# Reshaping a minibinder against an Actinomycetes helix-turn-helix domain protein

A methionine on a short loop between helices marked the centre of this site on a helix-turn-helix domain protein from Actinomycetes. Serines flanked it, and leucines and valines from the surrounding helices joined it in a hydrophobic patch.

Target sequence: MDTRITPAVVPERHLYRIPEAIRLLSMSRSVIYEQIRAGRLATVKQGRTRLVPAIAINQYVELLMSESGGSYGEAA

Starting binder, 77 residues: MKSLKTLRREYRDNVFIAGNIEPVIAFYKRQRARLRARGASAAEQREVAENIRQSKANYRRKLRNIRRLKRMMAAAQ

Folding the sequences together gives this model.
């Protein structure tokens, strides 16, 4: 296989436990659950455990970047 | 003694966190602006200010970790 498990961005299929996602996003636990309830951070269930896919973390960061005051939202 | 595989994983995590700290801080600053605009309690405003402070401290910690992990990975090779 030419494709390897790569280090730069975790593979899209990797699933994080909630404490891991908290650390990766550098947000408080209460804020993380707030964002999950708002539908902004996607989760899945694996058995009885709620997990955060790597792609959901990336998509969430992109959402935050688009909302940033430093964004290029104004036409220049 | 940590393996090279473990060190590389930790390095990538710290780089990811450090590289994405700005949008996280911006998110908290927007929350603070909304709280101020609606006259939220002093306790609510203090909580978001603490989140901003902790995010900035975490950024500095992650930068130190990146430098340390780079040295450890070089020594393990």
């Amino acid at each position: 296989m030419d494709t390897r498990i790569t280090p730069a961005v975790v593979p899209e299929r990797h699933l994080y436990r909630i404490p891991e996602a908290i650390r990766l996003l550098s947000m408080s636990r209460s804020v993380i659950y707030e964002q999950i309830r708002a539908g902004r951070l996607a989760t899945v269930k694996q058995g009885r455990t709620r997990l955060v896919p790597a792609i959901a973390i990336n998509q969430y960061v992109e959402l935050l970047m688009s909302e940033s005051g430093g964004s290029y939202g104004e036409a220049a | 003694m940590k393996s090279l595989k473990t060190l590389r994983r930790e390095y990538r995590d710290n780089v990811f966190i450090a590289g994405n700290i700005e949008p996280v801080i911006a998110f908290y600053k927007r929350q603070r602006a909304r709280l101020r605009a609606r006259g939220a309690s002093a306790a609510e405003q203090r909580e978001v200010a603490e989140n901003i402070r902790q995010s900035k401290a975490n950024y500095r910690r992650k930068l130190r970790n990146i430098r340390r992990l780079k040295r450890m990975m070089a020594a393990a090779q």

The binder's first helix covered the patch, with V24 and F27 against the target's M27, while the second helix reached the target's S26. All structures and outcomes described here came from computation, and none was measured. Each mutant was made from, and compared with, the best design so far, called the incumbent.

## E22Q and E44A

Neither E22, on the binder's first helix, nor E44, on its second, had a lasting contact with the target. Predicted affinity rose, and the mutant became the incumbent. The new side chains found no stable partners either, but the binder shifted, so that its N20 hydrogen-bonded to the backbone of target L24 and its I21 met target S26. The contacts do not explain why removing these charges moved it.

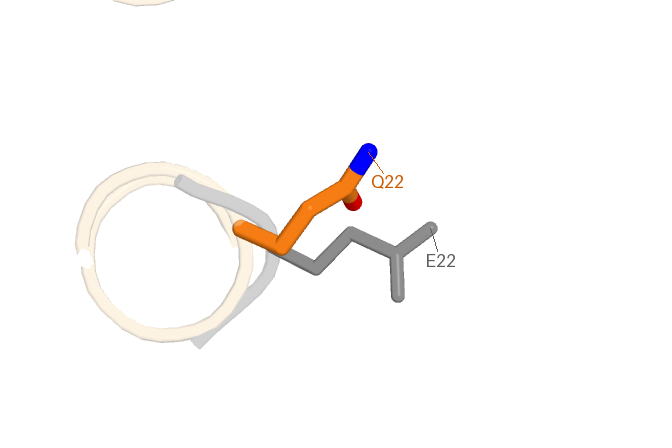
E22Q, with no target residue near enough to draw; close-ups show old side chains in gray, new ones in orange and target residues in blue. These views use one predicted model apiece and draw its polar contacts as dashes; some don't hold up in repeat predictions, and the text doesn't count them.

## R30E, E47N and S55K

Binder R30 formed a salt bridge with target E67, while E47 and S55, on the second helix, hydrogen-bonded to target S30 and the backbone of target S26, respectively. The modelled interaction became far weaker. No reliable pose emerged, plausibly because E30 would face a like charge, although the other substitutions may have contributed.

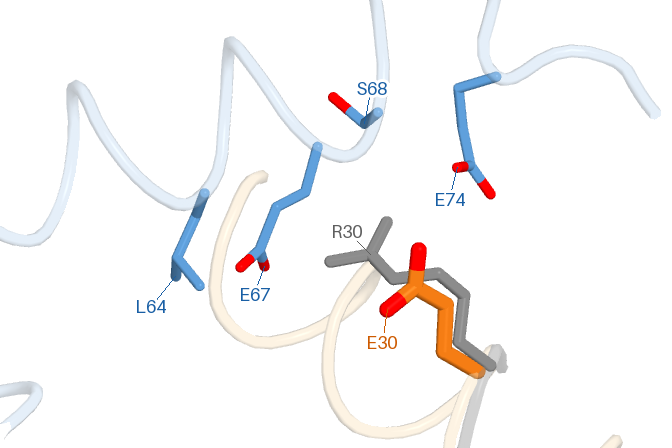
R30E laid onto the incumbent's pose, near target L64, E67 and S68.

## I17Q, Y28K and E47K

Binder I17 rested on target L24, and binder E47 bonded to target S30. The binder's Y28 lay over target M27 and V31 and hydrogen-bonded to the backbone of target S28. Predicted affinity fell sharply, and the binder could not be placed with confidence. Glutamine and lysine were probably poor covers for this hydrophobic surface.

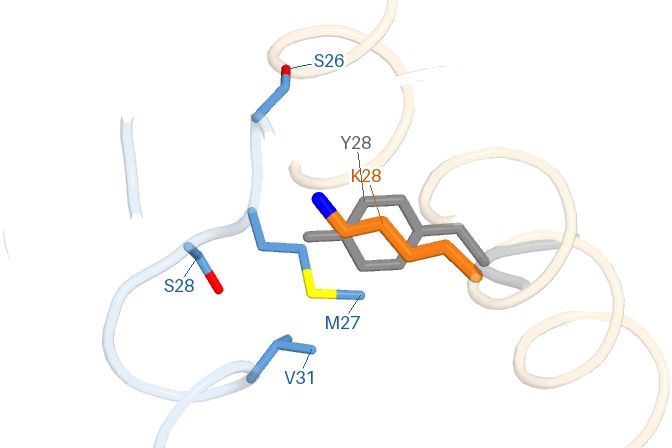
Y28K on the incumbent's pose, beside target M27, S28 and V31.

## F27E and R30A

Binder F27 sat among target M27, V31, Q35 and L64, one helical turn from R30 and its bridge to target E67. This pair was expected to reduce affinity greatly. The pose became uncertain, as might follow from pushing a carboxylate into a largely nonpolar pocket while deleting the neighbouring salt bridge.

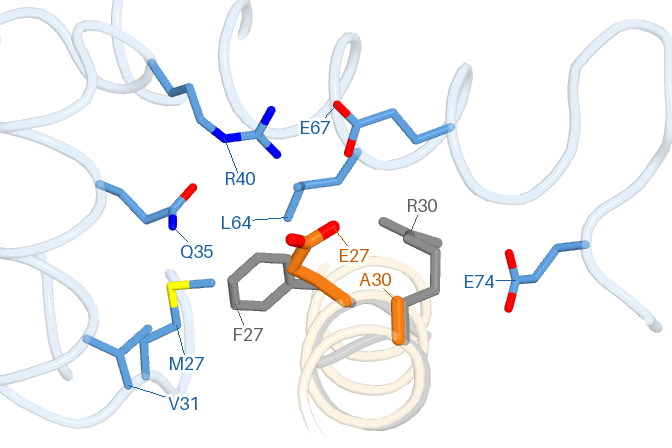
F27E and R30A on the incumbent's pose, with target M27, V31, L64 and E67.

## N20E, P23F, F27H and R30Q

These substitutions ran along one face of the binder's first helix. N20 touched target L24 and V61, P23 met target M65, F27 filled the pocket by target M27, and R30 paired with target E67. The result was a much weaker modelled interaction, without a dependable pose. Changes in charge, bulk and polarity came together, so none can be singled out.

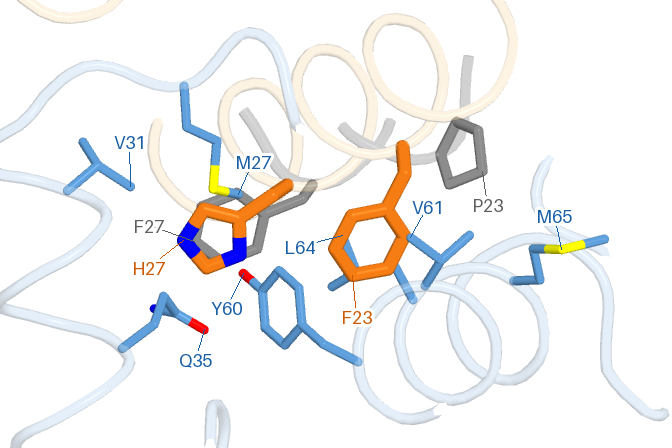
F27H and P23F on the incumbent's pose, among target M27, V31, L64 and M65.

## A26L and R30E

Binder A26 only grazed target S68, whereas R30 held its bridge to target E67. Predicted affinity dropped steeply, leaving no credible placement. Charge repulsion was again a likely cause, though the larger leucine may also have crowded the interface.

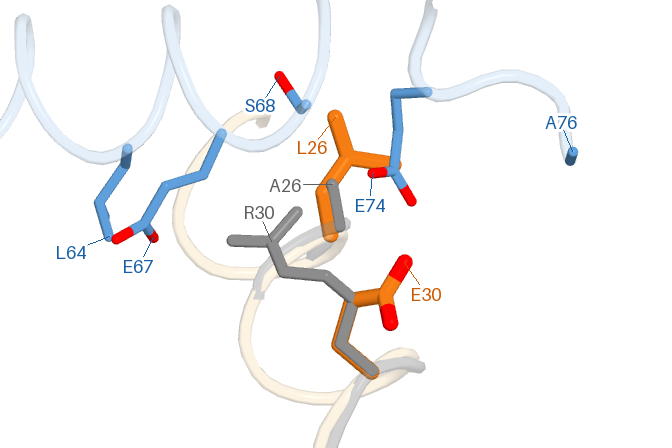
R30E and A26L on the incumbent's pose, near target L64, E67 and S68.

## D13E, A26P and Q31R

In the incumbent, D13 and Q31 had no consistent partners, and A26 brushed target S68. The modelled interaction became far stronger, and all three substitutions were carried forward. Binder E13 now formed a salt bridge with target R23, R31 formed one with target E34, and P26 settled against target S68. Longer charged side chains apparently reached complementary charges around the patch, but the share of each substitution is unknown.

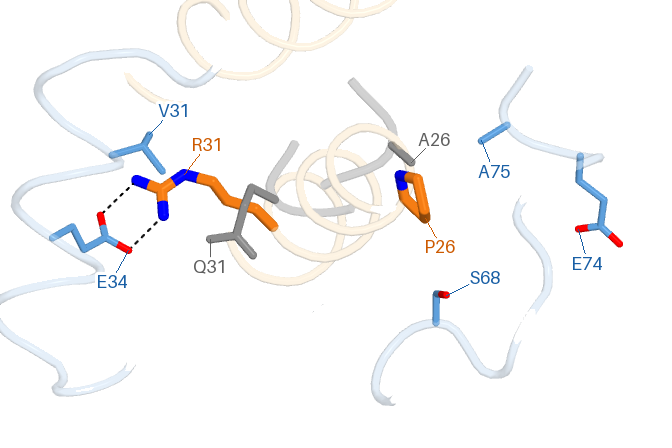
A26P and Q31R, with target V31, E34 and S68.

## E13D, F27Y, Y28K and S55R

Binder E13 paired with target R23, F27 occupied its pocket, Y28 engaged target S28 and V31, and S55 skimmed target S26. A large loss of predicted affinity followed, with no trustworthy pose. Aspartate may have been too short for the bridge, but earlier incumbents had tolerated it, which casts more suspicion on the other changes, particularly at the aromatic pair.

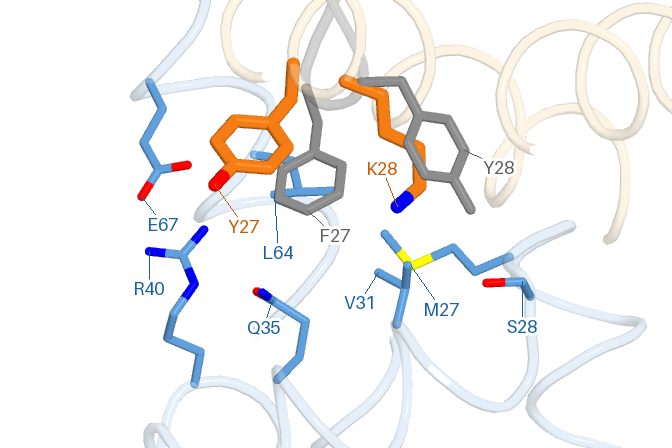
F27Y and Y28K on the incumbent's pose, against target M27, S28, V31 and L64.

## P23M, F27I, Y28V and E47Y

Binder P23 leaned on target L64 and M65, F27 and Y28 both met target V31, and E47 bonded to target S30. Predicted affinity fell a long way, and the pose was unresolved. Isoleucine and valine are hydrophobic, but probably lacked the reach and flat surface of the rings they replaced.

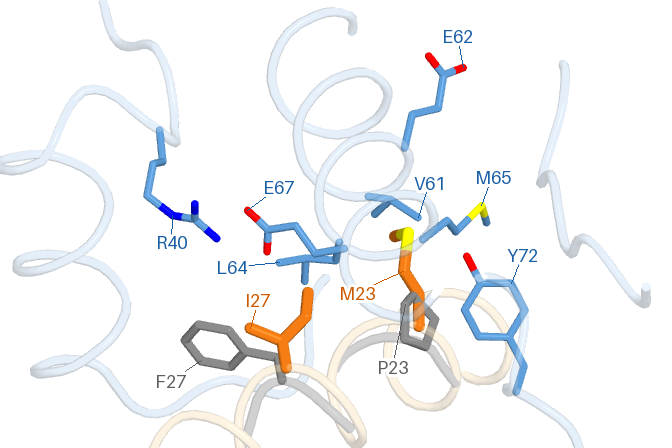
F27I and P23M on the incumbent's pose, near target V61, L64 and M65.

## N20L, Y28A and N51S

Binder N20 and Y28 hydrogen-bonded to the target backbone at L24 and S28, respectively, while binder N51 lightly touched target S28 and V31. The mutant was expected to have much lower affinity and gave no convincing pose. Neither leucine nor alanine can make a side-chain hydrogen bond, so the binder may have lost its register along the target backbone.

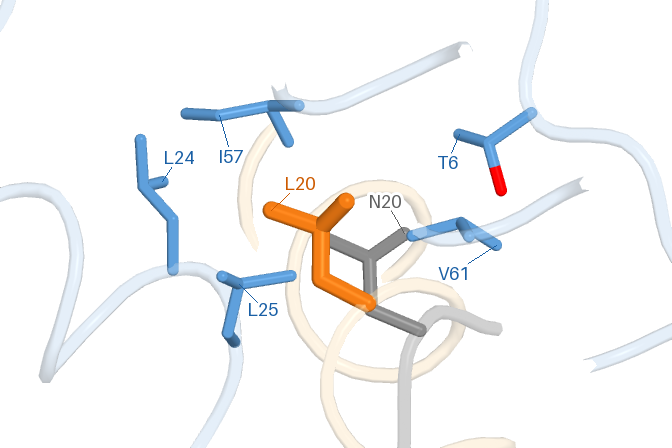
N20L on the incumbent's pose, among target L24, L25, I57 and V61.

## F16W, R30K, E47K and Y59W

Binder F16 lay against target V10 and L24, and Y59 against target A76; R30 and E47 engaged target E67 and S30. The modelled interaction weakened greatly, with no secure placement. The tryptophans may have been too bulky, and lysine, though positive, lacks arginine's hydrogen-bonding geometry.

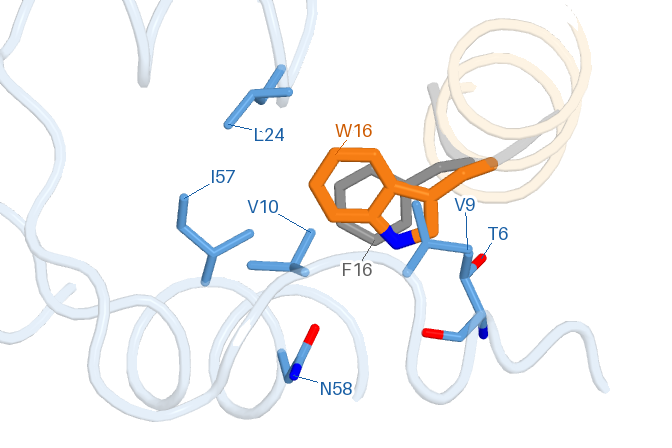
F16W on the incumbent's pose, with target V10, L24, I57 and N58.

## I25A, F27Y, R30K and N58L

Binder I25 touched target A75, F27 filled its pocket, R30 bridged to target E67, and the binder's N58 hydrogen-bonded to target S26. Predicted affinity was far lower, and the pose was in doubt. Even the conservative F27Y adds a hydroxyl that may be costly to bury, although its effect was not isolated.

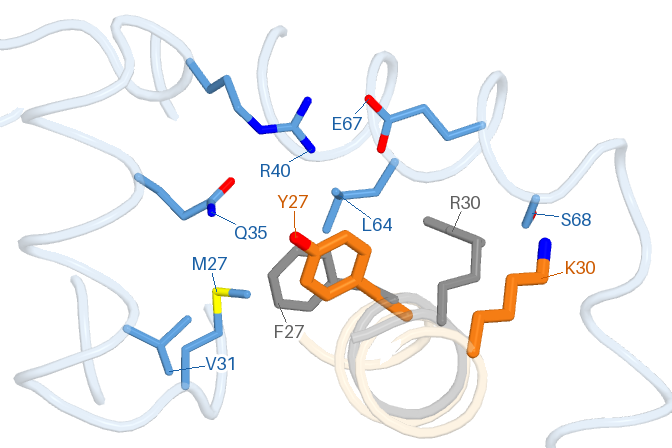
F27Y and R30K on the incumbent's pose, with target M27, Q35, L64 and E67.

## F16Y, P23H, K29E and R61L

Binder F16 contacted target V10 and L24, and P23 contacted target L64 and M65; binder K29 and R61 had no regular partners. Predicted affinity rose, making this mutant the incumbent. Y16 stayed on target L24 and gained a hydrogen bond to the target's N58, while H23 lay against target V61, M65 and S71.

The pose also shifted. Binder Q22 now hydrogen-bonded through both backbone and side chain to the backbone of target Y72, and binder I25 packed against that tyrosine. Engaging this C-terminal tail may have mattered as much as the new hydroxyl. Binder E29 and L61 made no steady contacts.

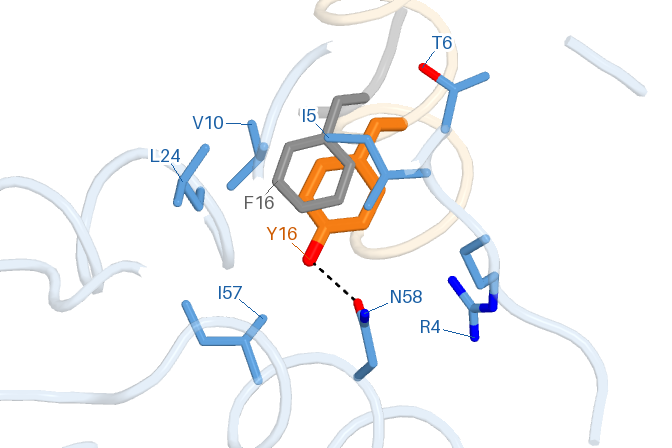
F16Y, with target V10, L24, I57 and N58.

## H23P and P26A

Both substitutions restored the binder's starting residues, where H23 touched target V61, M65 and S71, and P26 now rested on target Y72. The modelled interaction grew much weaker and lost its defined pose. Earlier incumbents had accommodated both original residues, so their cost probably depended on the substitutions and shifted pose acquired since.

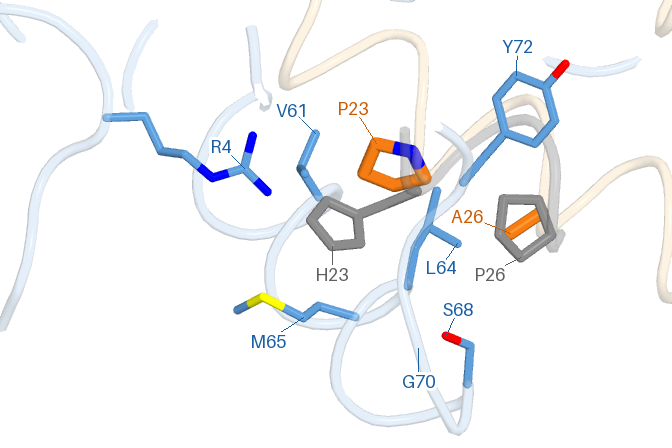
H23P and P26A on the incumbent's pose, near target V61, M65 and Y72.

## Y16I and N58L

Binder Y16 touched target L24 and bonded to target N58, while the binder's own N58 bonded to target S26. Together, the substitutions were expected to reduce affinity severely. I16 kept no stable contact, and L58 merely brushed target S26. Aliphatic side chains could not replace the hydrogen bonds, which, with the lost ring packing, likely explains the decline.

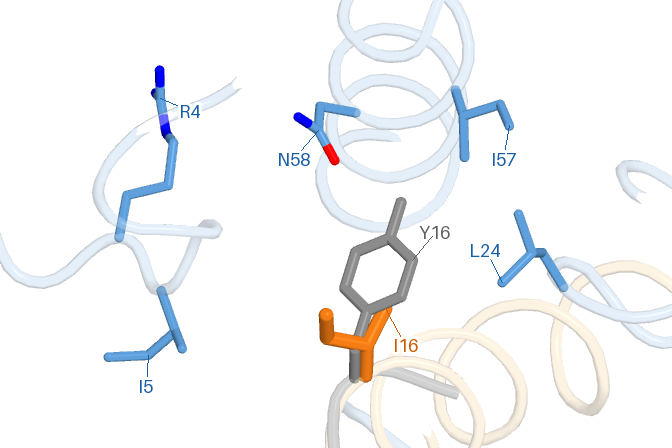
Y16I, with target L24, I57 and N58.

## H23L, V24I, N51D and L63Q

Binder H23 spanned target V61, M65 and S71, V24 sat on target M27, N51 grazed target S28 and V31, and L63 met target A76. Predicted affinity fell. I24 and D51 kept their predecessors' contacts, but L23 retained only target M65 and Q63 disengaged. The binder moved, and its Q22 lost both hydrogen bonding and packing with target Y72, suggesting that a looser hold on the tail was responsible.

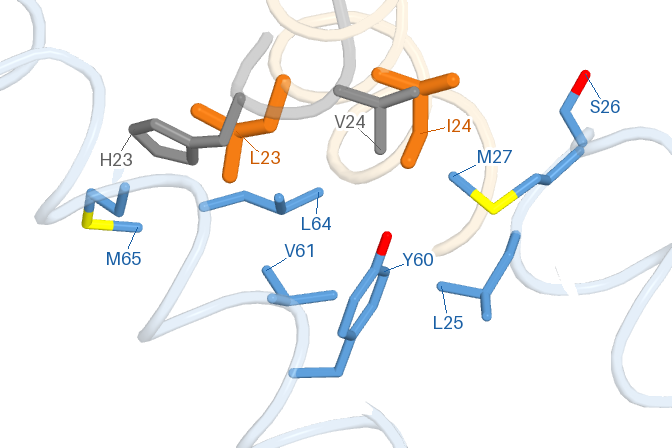
H23L and V24I, with target M27, V61, L64 and M65.

## Y16I and H23R

Binder Y16 engaged target L24 and N58, and binder H23 lay between target V61, M65 and S71. The modelled interaction was far weaker, and no pose could be assigned confidently. Isoleucine again removed the ring and hydroxyl, while a long, charged arginine probably fitted poorly against valine and methionine.

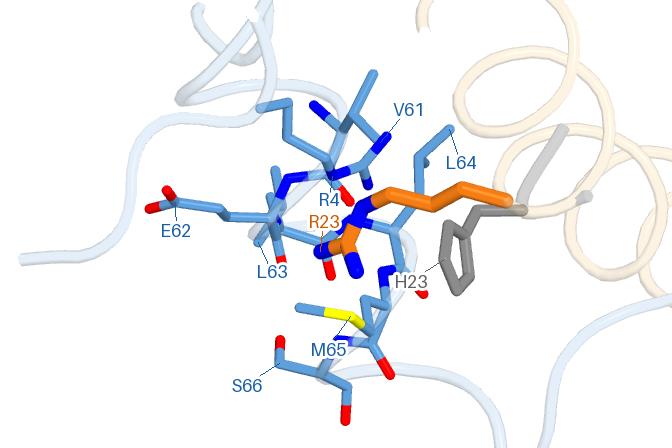
H23R on the incumbent's pose, beside target V61, L64 and M65.

## The final design

The best design was the mutant that introduced F16Y, P23H, K29E and R61L, having inherited E22Q, E44A, D13E, A26P and Q31R. Its predicted affinity was far above that of the start, and its interface was modelled with confidence.

Final sequence: MKSLKTLRREYRENVYIAGNIQHVIPFYERRRARLRARGASAAAQREVAENIRQSKANYRLKLRNIRRLKRMMAAAQ

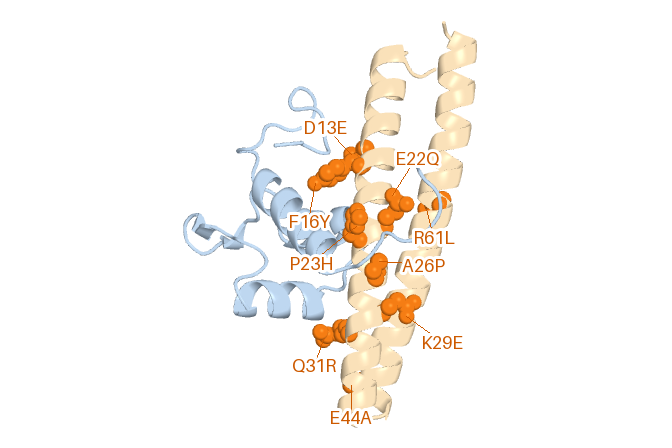
The final complex, with the target pale blue, the binder pale orange and side chains that differ from the start as orange spheres.

## What this target wants from a binder

The predictions favored a helix that covered the target's L24, M27, V31 and L64 with hydrophobic side chains: I17, V24 and the aromatic pair F27 and Y28. Hydrogen bonds appeared to set the register, from binder N20 and Y28 to the target backbone and from binder E47, S55 and N58 to the target's S30 and S26.

Around that core, the models preferred complementary charges, with glutamate at binder position 13 for target R23, and arginines at 30 and 31 for target E67 and E34. They also favored tyrosine at 16, reaching target N58, and histidine at 23, with binder Q22, I25 and P26 gathered around target Y72.

The predictions argued against replacing binder F27, Y28 or R30, and against exchanging Y16, N20 or N58 for aliphatic residues, since every mutant that did so had much lower predicted affinity. Because substitutions always came in groups, these preferences are firmer for the pattern as a whole than for any one position.